A phenylalanine on one of the target's helices sits in the middle of this site, with small and greasy side chains around it and arginines toward the rim. The target is SoxR, a redox-sensitive transcriptional activator from the Terrabacteria group, and the binder is a nanobody.

Target sequence: MPQIPEKIHELTVGQVAARSGAAVSALHFYESKGLISSRRTAGNQRRYSRDTLRRVAFVRAAQRVGIPLATIRAALAELPEERTP

Starting nanobody: QVQLVETGGGLVQPGGSLRLSCAASGFISDILATGWARQVPGKGLEWVSYIYLPSVKLYQDSVKGRFTISRDNAKSTVYLQMNSLKPEDTAVYYCATITYDSSRYTATVSWGQGTQVTVSS

Predicted complex (target, then binder):
């Protein structure tokens, strides 16, 4: 039985890495620090929303300007996960 | 390209105040954050304060309670009100923006030219 994609907009960790330019290990680290989150499929595989791409881009840029990760996490926790400008 | 122009630096005595302005032009869209970092003589660049959209304000511990960041969207300008200035605040202050390109999933940091703040007794 073919598996129908539940959310076409969802991404694997490899797709997030390829599009964001972040290494998979960096994405796992960000997740372990609460900066990004995932859900699990029936097959126990991680899936990420497209908003995760925006979050990863922000985290990487904020680190470049010297903001500590704990401060970045606090800032992200105050905002809804899916936002467009 | 985004251009950032800082104004408002100068020489003040300890305990004094200054207000920095960062005027942005050439903006396209999707600004994630705007704020300030400073270059202390003989040391590296350190962050000071940022506004993260929509309006989360971030401050380095050493400036909390003394500095206030604000934004006037109509003027595309971010301000840093610096009160109770100390000699340790002496630095070149740079405005910076983080912009997001949703078609490429990348963020870019743009920097101004800097404005000197000198706090001297």
């Amino acid at each position: 039985m073919p598996q129908i994609p539940e959310k076409i907009h969802e991404l694997t960790v490899g797709q997030v890495a390829a599009r964001s330019g972040a290494a998979v290990s960096a994405l796992h680290f960000y997740e372990s620090k609460g900066l990004i989150s995932s859900r699990r499929t029936a097959g126990n595989q991680r899936r990420y929303s497209r908003d995760t791409l925006r979050r990863v881009a922000f985290v990487r840029a904020a680190q470049r300007v010297g903001i500590p990760l704990a401060t970045i996490r606090a800032a992200l926790a105050e905002l809804p996960e899916e936002r467009t400008p | 390209q985004v251009q950032l122009v800082e104004t408002g630096g100068g020489l003040v005595q300890p305990g004094g105040s200054l207000r920095l302005s960062c005027a942005a032009s050439g903006f396209i869209s999707d600004i994630l954050a705007t704020g300030w970092a400073r270059q202390v003589p003989g040391k590296g660049l350190e962050w000071v304060s940022y506004i993260y959209l929509p309006s989360v304000k971030l401050y380095q511990d050493s400036v909390k309670g003394r500095f206030t960041i604000s934004r006037d969207n109509a003027k595309s300008t971010v301000y840093l009100q610096m009160n109770s200035l100390k000699p340790e605040d002496t630095a070149v202050y740079y405005c910076a923006t983080i912009t997001y390109d949703s078609s490429r999933y990348t963020a870019t940091v743009s920097w101004g030219q800097g404005t000197q703040v000198t706090v001297s007794s």

Every structure and outcome here is computed, with no binding measured. Numbering runs sequentially along each chain, with no antibody scheme. Mutations are always in the binder, and each mutant is compared with the baseline, the best design so far.

Once V56E+Y100W+V109R is introduced, the binder is predicted to be much weaker. In the baseline, V56 in CDR2 lies against target A75, E78 and L79, while in CDR3, Y100 covers target R54 and A57, and V109 meets target A61 and V65. The mutant has no reliable docking. An acid beside target E78 and an arginine on a nonpolar patch both look costly, but neither can be separated from the bulkier tryptophan.

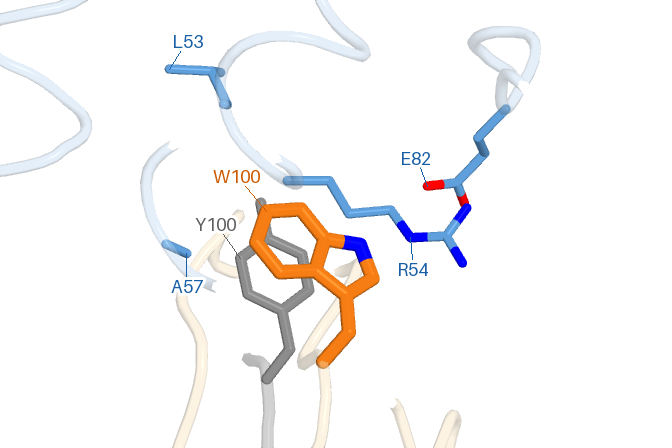
Y100W beside target L53, R54, A57 and E82, with the old side chain gray, the new one orange and target residues blue. Each close-up shows one of several predicted models, with close polar atoms joined by dashes; a bond that most other predictions lack is treated as absent in the text.

As for Y50R+A107R, the binder ends up binding far worse in the model, again without a dependable pose. Y50 in CDR2 rests on target V65 and I67, and A107 in CDR3 on target A57. Both mutations put a long, charged side chain against nonpolar surface, which probably offers nothing in return for the water it loses.

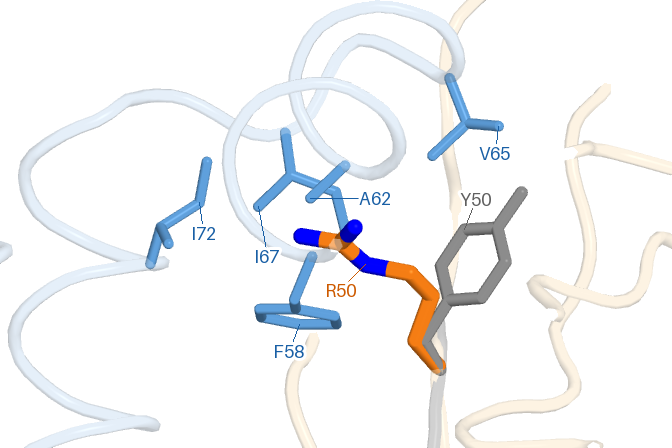
Y50R, laid onto the earlier pose, near target F58, A62, V65, I67 and I72.

Against the baseline, D30N+L32G+Y52D likely loses on predicted binding, by a wide margin. In CDR1, D30 gives up its salt bridge to target R54, and L32 its contact with target F58. Y52 in CDR2 spans target F58, A75, L76 and L79, whereas aspartate only grazes F58. Stripping so much cover from the central phenylalanine is a plausible cause.

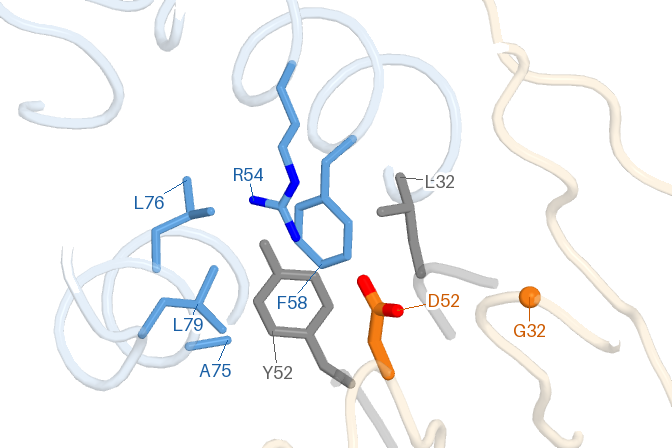
Y52D and L32G with target R54, F58, A75, L76 and L79.

What R104G does, basically, is reduce predicted binding. This CDR3 arginine only brushes target R19, and the glycine only brushes target R54. Y100 gains a hydrogen bond to the backbone of target R54, but Y52 loses target L76 and V56 loses target A75. With so little direct contact at stake, the cost may come from a shift in how the binder sits.

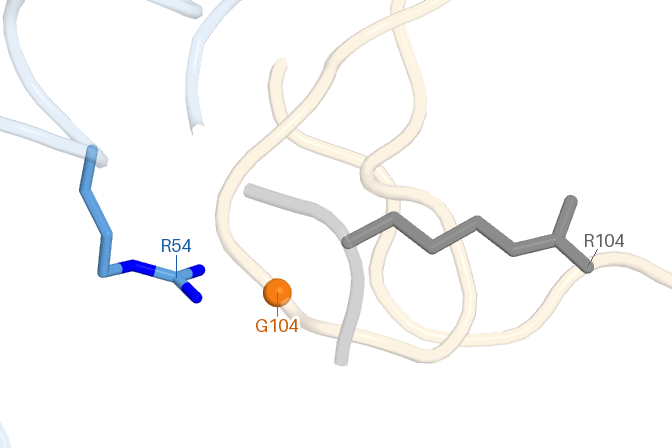
R104G near target R54, with the old binder laid onto the new pose.

P54E+Y105D is expected to raise affinity, and it becomes the baseline. In CDR3, Y105 touches target R19 and L53 and hydrogen-bonds to target R50. Aspartate trades the last two for a salt bridge with R19. In CDR2, E54 lets go of the proline's contact with target L79 and finds no lasting partner, while L32 picks up target R54. The new charge pair is the likeliest benefit, though it isn't tested alone.

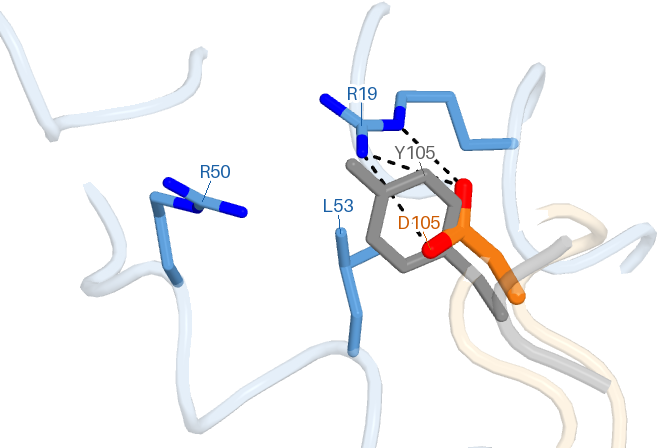
Y105D with target R19, R50 and L53.

Once A33R+Y52L+R104G is introduced, the model gives a much tighter binder, and all three carry forward. R33 in CDR1 lies against target F58, which alanine hardly reaches, despite coming close to the like charge of target R54. L52 keeps just F58 from the tyrosine's contacts, and G104 skims the surface. Elsewhere, E54 now forms a salt bridge with target R83, binder L53 reaches target P85, and I98 adds target A62, while D30 and L32 lose their contacts. This looks like a resettling toward the target's C-terminal tail. Since R104G hurts on its own earlier, either its partners outweigh it or its effect depends on them.

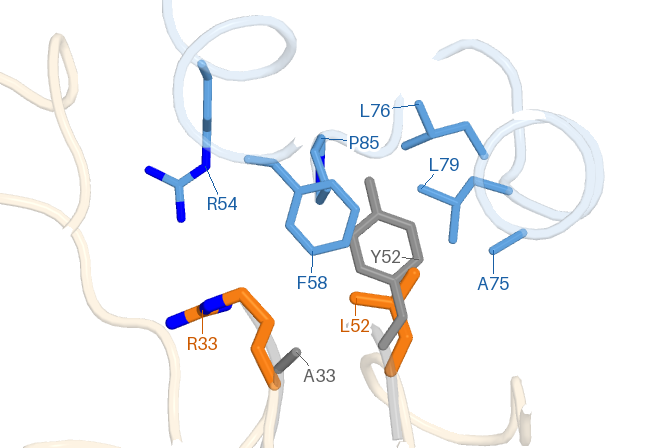
Y52L and A33R with target R54, F58, A75, L76, L79 and P85.

As for L58Y+I98N+T106Y, predicted binding ends up far worse, with no trustworthy complex. Binder L58 in CDR2 sits against target T71 and A75. In CDR3, I98 meets target F58, A61 and A62, and T106 meets target S20. A polar amide in that greasy center is an obvious suspect, but either new ring could also crowd the interface.

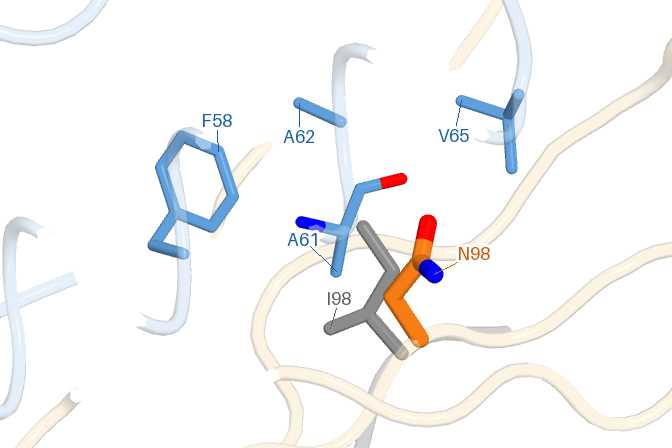
I98N, laid onto the earlier pose, among target F58, A61, A62 and V65.

Against the baseline, L52P likely loses heavily on computed binding. Proline still touches target F58, but neighboring binder L53 loses a contact with target R83. That small change hardly explains so large a drop, and proline's restricted backbone may be distorting CDR2.

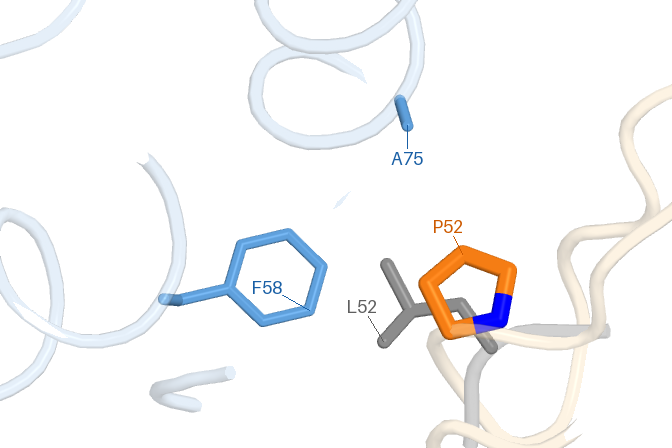
L52P with target F58 and A75.

What Y50L does, basically, is boost predicted binding, so it joins the baseline. The tyrosine contacts target V65 and I67. Leucine keeps I67 and reaches target F58, while framework W47 takes over V65. This is a single mutation, so the credit is clear, and the likely reason is that a smaller, branched hydrophobe fits this patch more snugly.

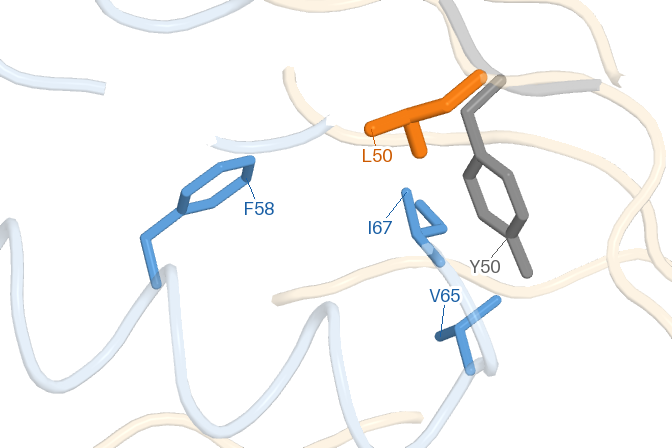
Y50L with target F58, V65 and I67.

Y100F is expected to leave affinity about where it is, and the baseline keeps tyrosine. Y100 now hydrogen-bonds to the backbones of target R54 and P85, and lies against both and A57. Phenylalanine loses the hydrogen bonds, keeps the packing and adds target F58. The hydroxyl seems dispensable as long as the ring stays.

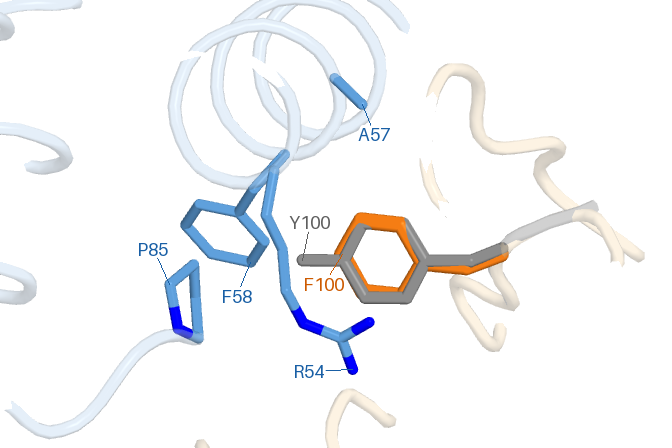
Y100F with target R54, A57, F58 and P85.

Once L52F+L58I+A107S is introduced, the binder is predicted to be weaker. L52 by now touches target F58, L79 and P85, and phenylalanine exchanges P85 for A75. Binder I58 adds target I67, and S107 adds hydrogen bonds to target R64 and the backbone of A57. Meanwhile, I98 loses target A62 and Y100 loses its hydrogen bond to target R54. The gains apparently fail to pay for a disturbed fit nearby.

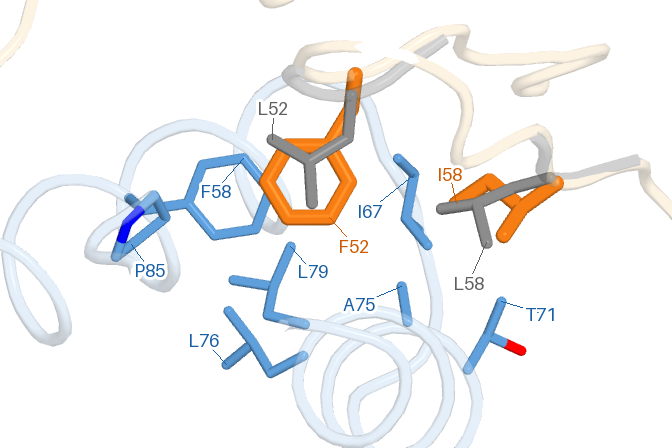
L52F and L58I with target F58, I67, T71, A75, L76, L79 and P85.

As for L50K, the binder ends up far worse in predicted binding and has no convincing pose. Lysine replaces leucine's nonpolar contact with target F58 and I67 with a charge that would probably be buried. That agrees with the earlier failure of the mutant containing Y50R.

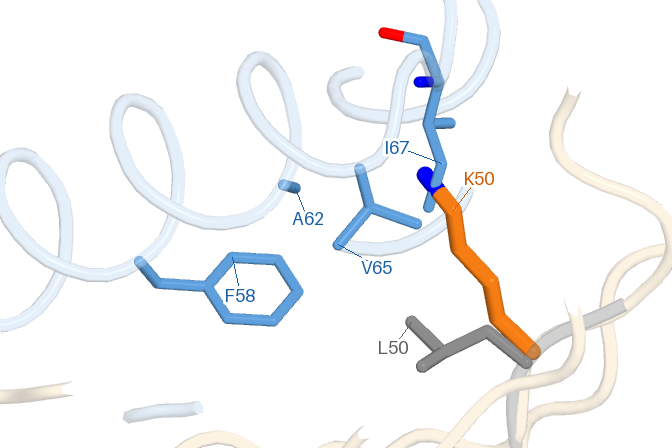
L50K, laid onto the earlier pose, near target F58, A62, V65 and I67.

Against the baseline, R33A+L52Y likely loses by a lot in the model. Restoring these starting residues brings back the tyrosine's broad contacts, D30's salt bridge to target R54 and L32's contact with target F58. But A33 scarcely reaches F58, binder L53 and E54 both lose target R83, and W47 loses target V65. This supports R33 and L52 as a useful pair, without saying which matters more.

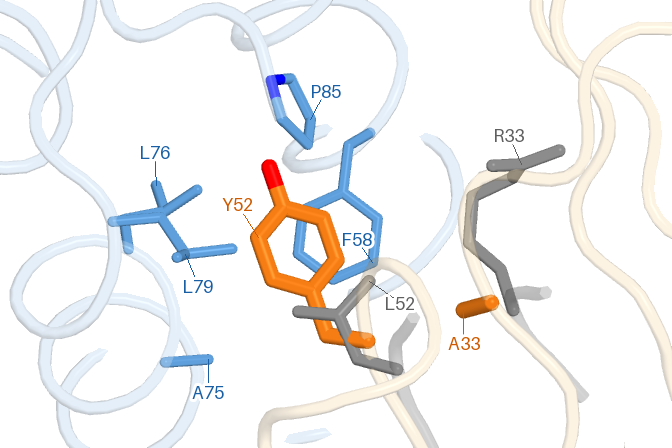
L52Y and R33A with target F58, A75, L76, L79 and P85.

What Y100M+D105L+A107F does, basically, is lower predicted binding. Methionine keeps only packing against target R54, and leucine cannot form the salt bridge to target R19. F107 spreads over target R54, A57 and F58, but L50 and I98 both lose F58. The new ring may simply be displacing existing contacts, though any of the three could be responsible.

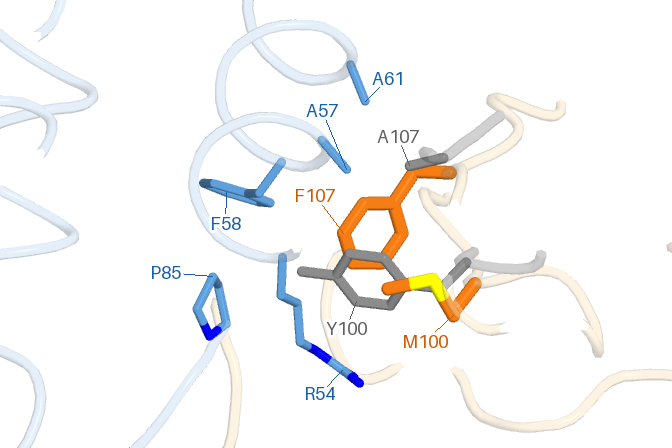
A107F and Y100M with target R54, A57, F58, A61 and P85.

R33V+L53Q is expected to lower affinity sharply. Valine keeps target F58, adds P85 and removes the like-charge pairing with target R54. Binder L53 lies along target L79, R83 and P85, however, and glutamine makes only glancing contact in that region. E54's salt bridge to target R83 also goes, as does L50's contact with target F58. A looser hold on the tail could explain the drop, and either mutation could cause it.

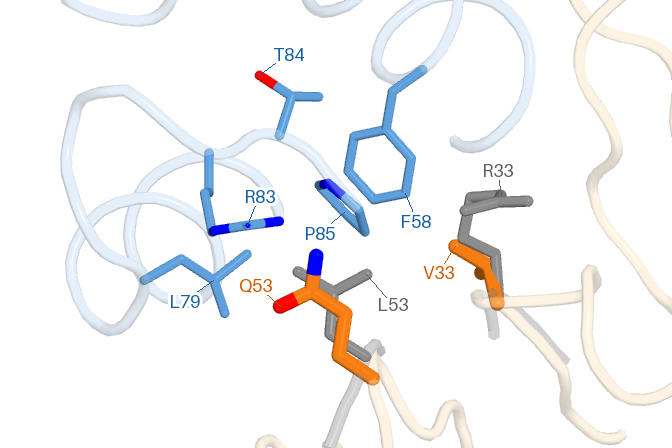
L53Q and R33V with target F58, L79, R83, T84 and P85.

Once L58G+I98V+Y100F is introduced, the binder is computed to be much weaker and no longer docks reliably. Y100F is tolerated alone, so suspicion falls on the other two. Glycine removes the side chain covering target T71 and A75, and valine shortens the one reaching target F58, A61 and A62.

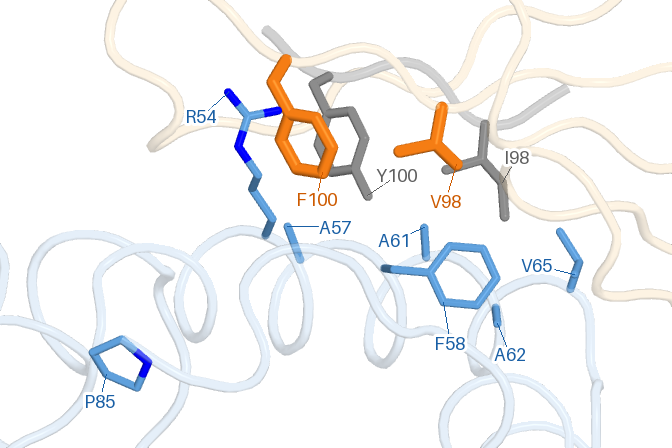
Y100F and I98V with target R54, A57, F58, A61, A62, V65 and P85.

As for L53R, the binder ends up binding about as well as before in the model, and leucine stays. Arginine keeps the contacts with target L79, R83 and P85, presumably through its long hydrocarbon stem, despite the like charge on R83. Binder R33 also moves away from target R54 and touches P85. Unlike position 50, this spot can accommodate a positive charge.

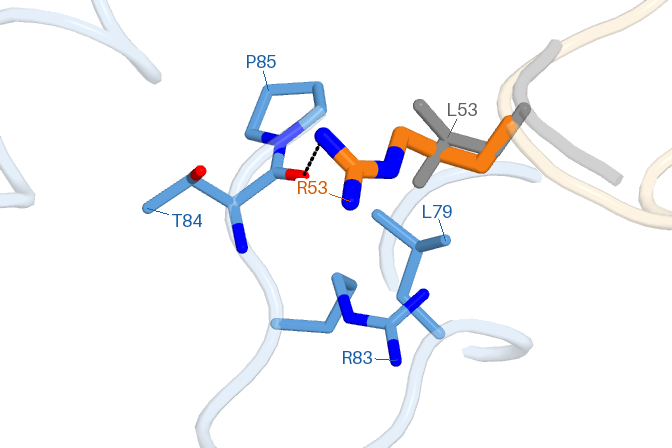
L53R with target L79, R83, T84 and P85.

The best design overall carries A33R+Y50L+Y52L+P54E+R104G+Y105D. It has a confidently modelled interface and is predicted to bind far better than the start.

Final nanobody: QVQLVETGGGLVQPGGSLRLSCAASGFISDILRTGWARQVPGKGLEWVSLILLESVKLYQDSVKGRFTISRDNAKSTVYLQMNSLKPEDTAVYYCATITYDSSGDTATVSWGQGTQVTVSS

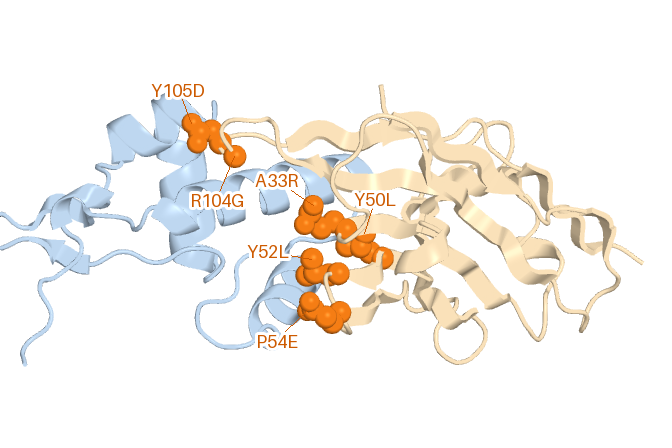
The final complex, with the target pale blue, the binder pale orange and side chains that differ from the start as orange spheres.

The predictions favor a snug, largely nonpolar collar around target F58, made of binder L50, L52, I98 and R33, the last tolerated despite its charge. W47, L58, V56, A107, V109 and W111 extend the cover over the neighboring helices and loop. Position 100 does well with tyrosine or phenylalanine, and position 53 with leucine or arginine lying along the target's tail. At the rim, the favored design has acids facing arginines, with D105 at target R19 and E54 at target R83.

The clearest things to avoid are lysine at 50 and proline at 52. Evidence from combined mutations also argues against polar or shortened side chains at 98, glycine at 58, bulky residues at 107, and a return to an aromatic ring at 52 once the binder engages the tail.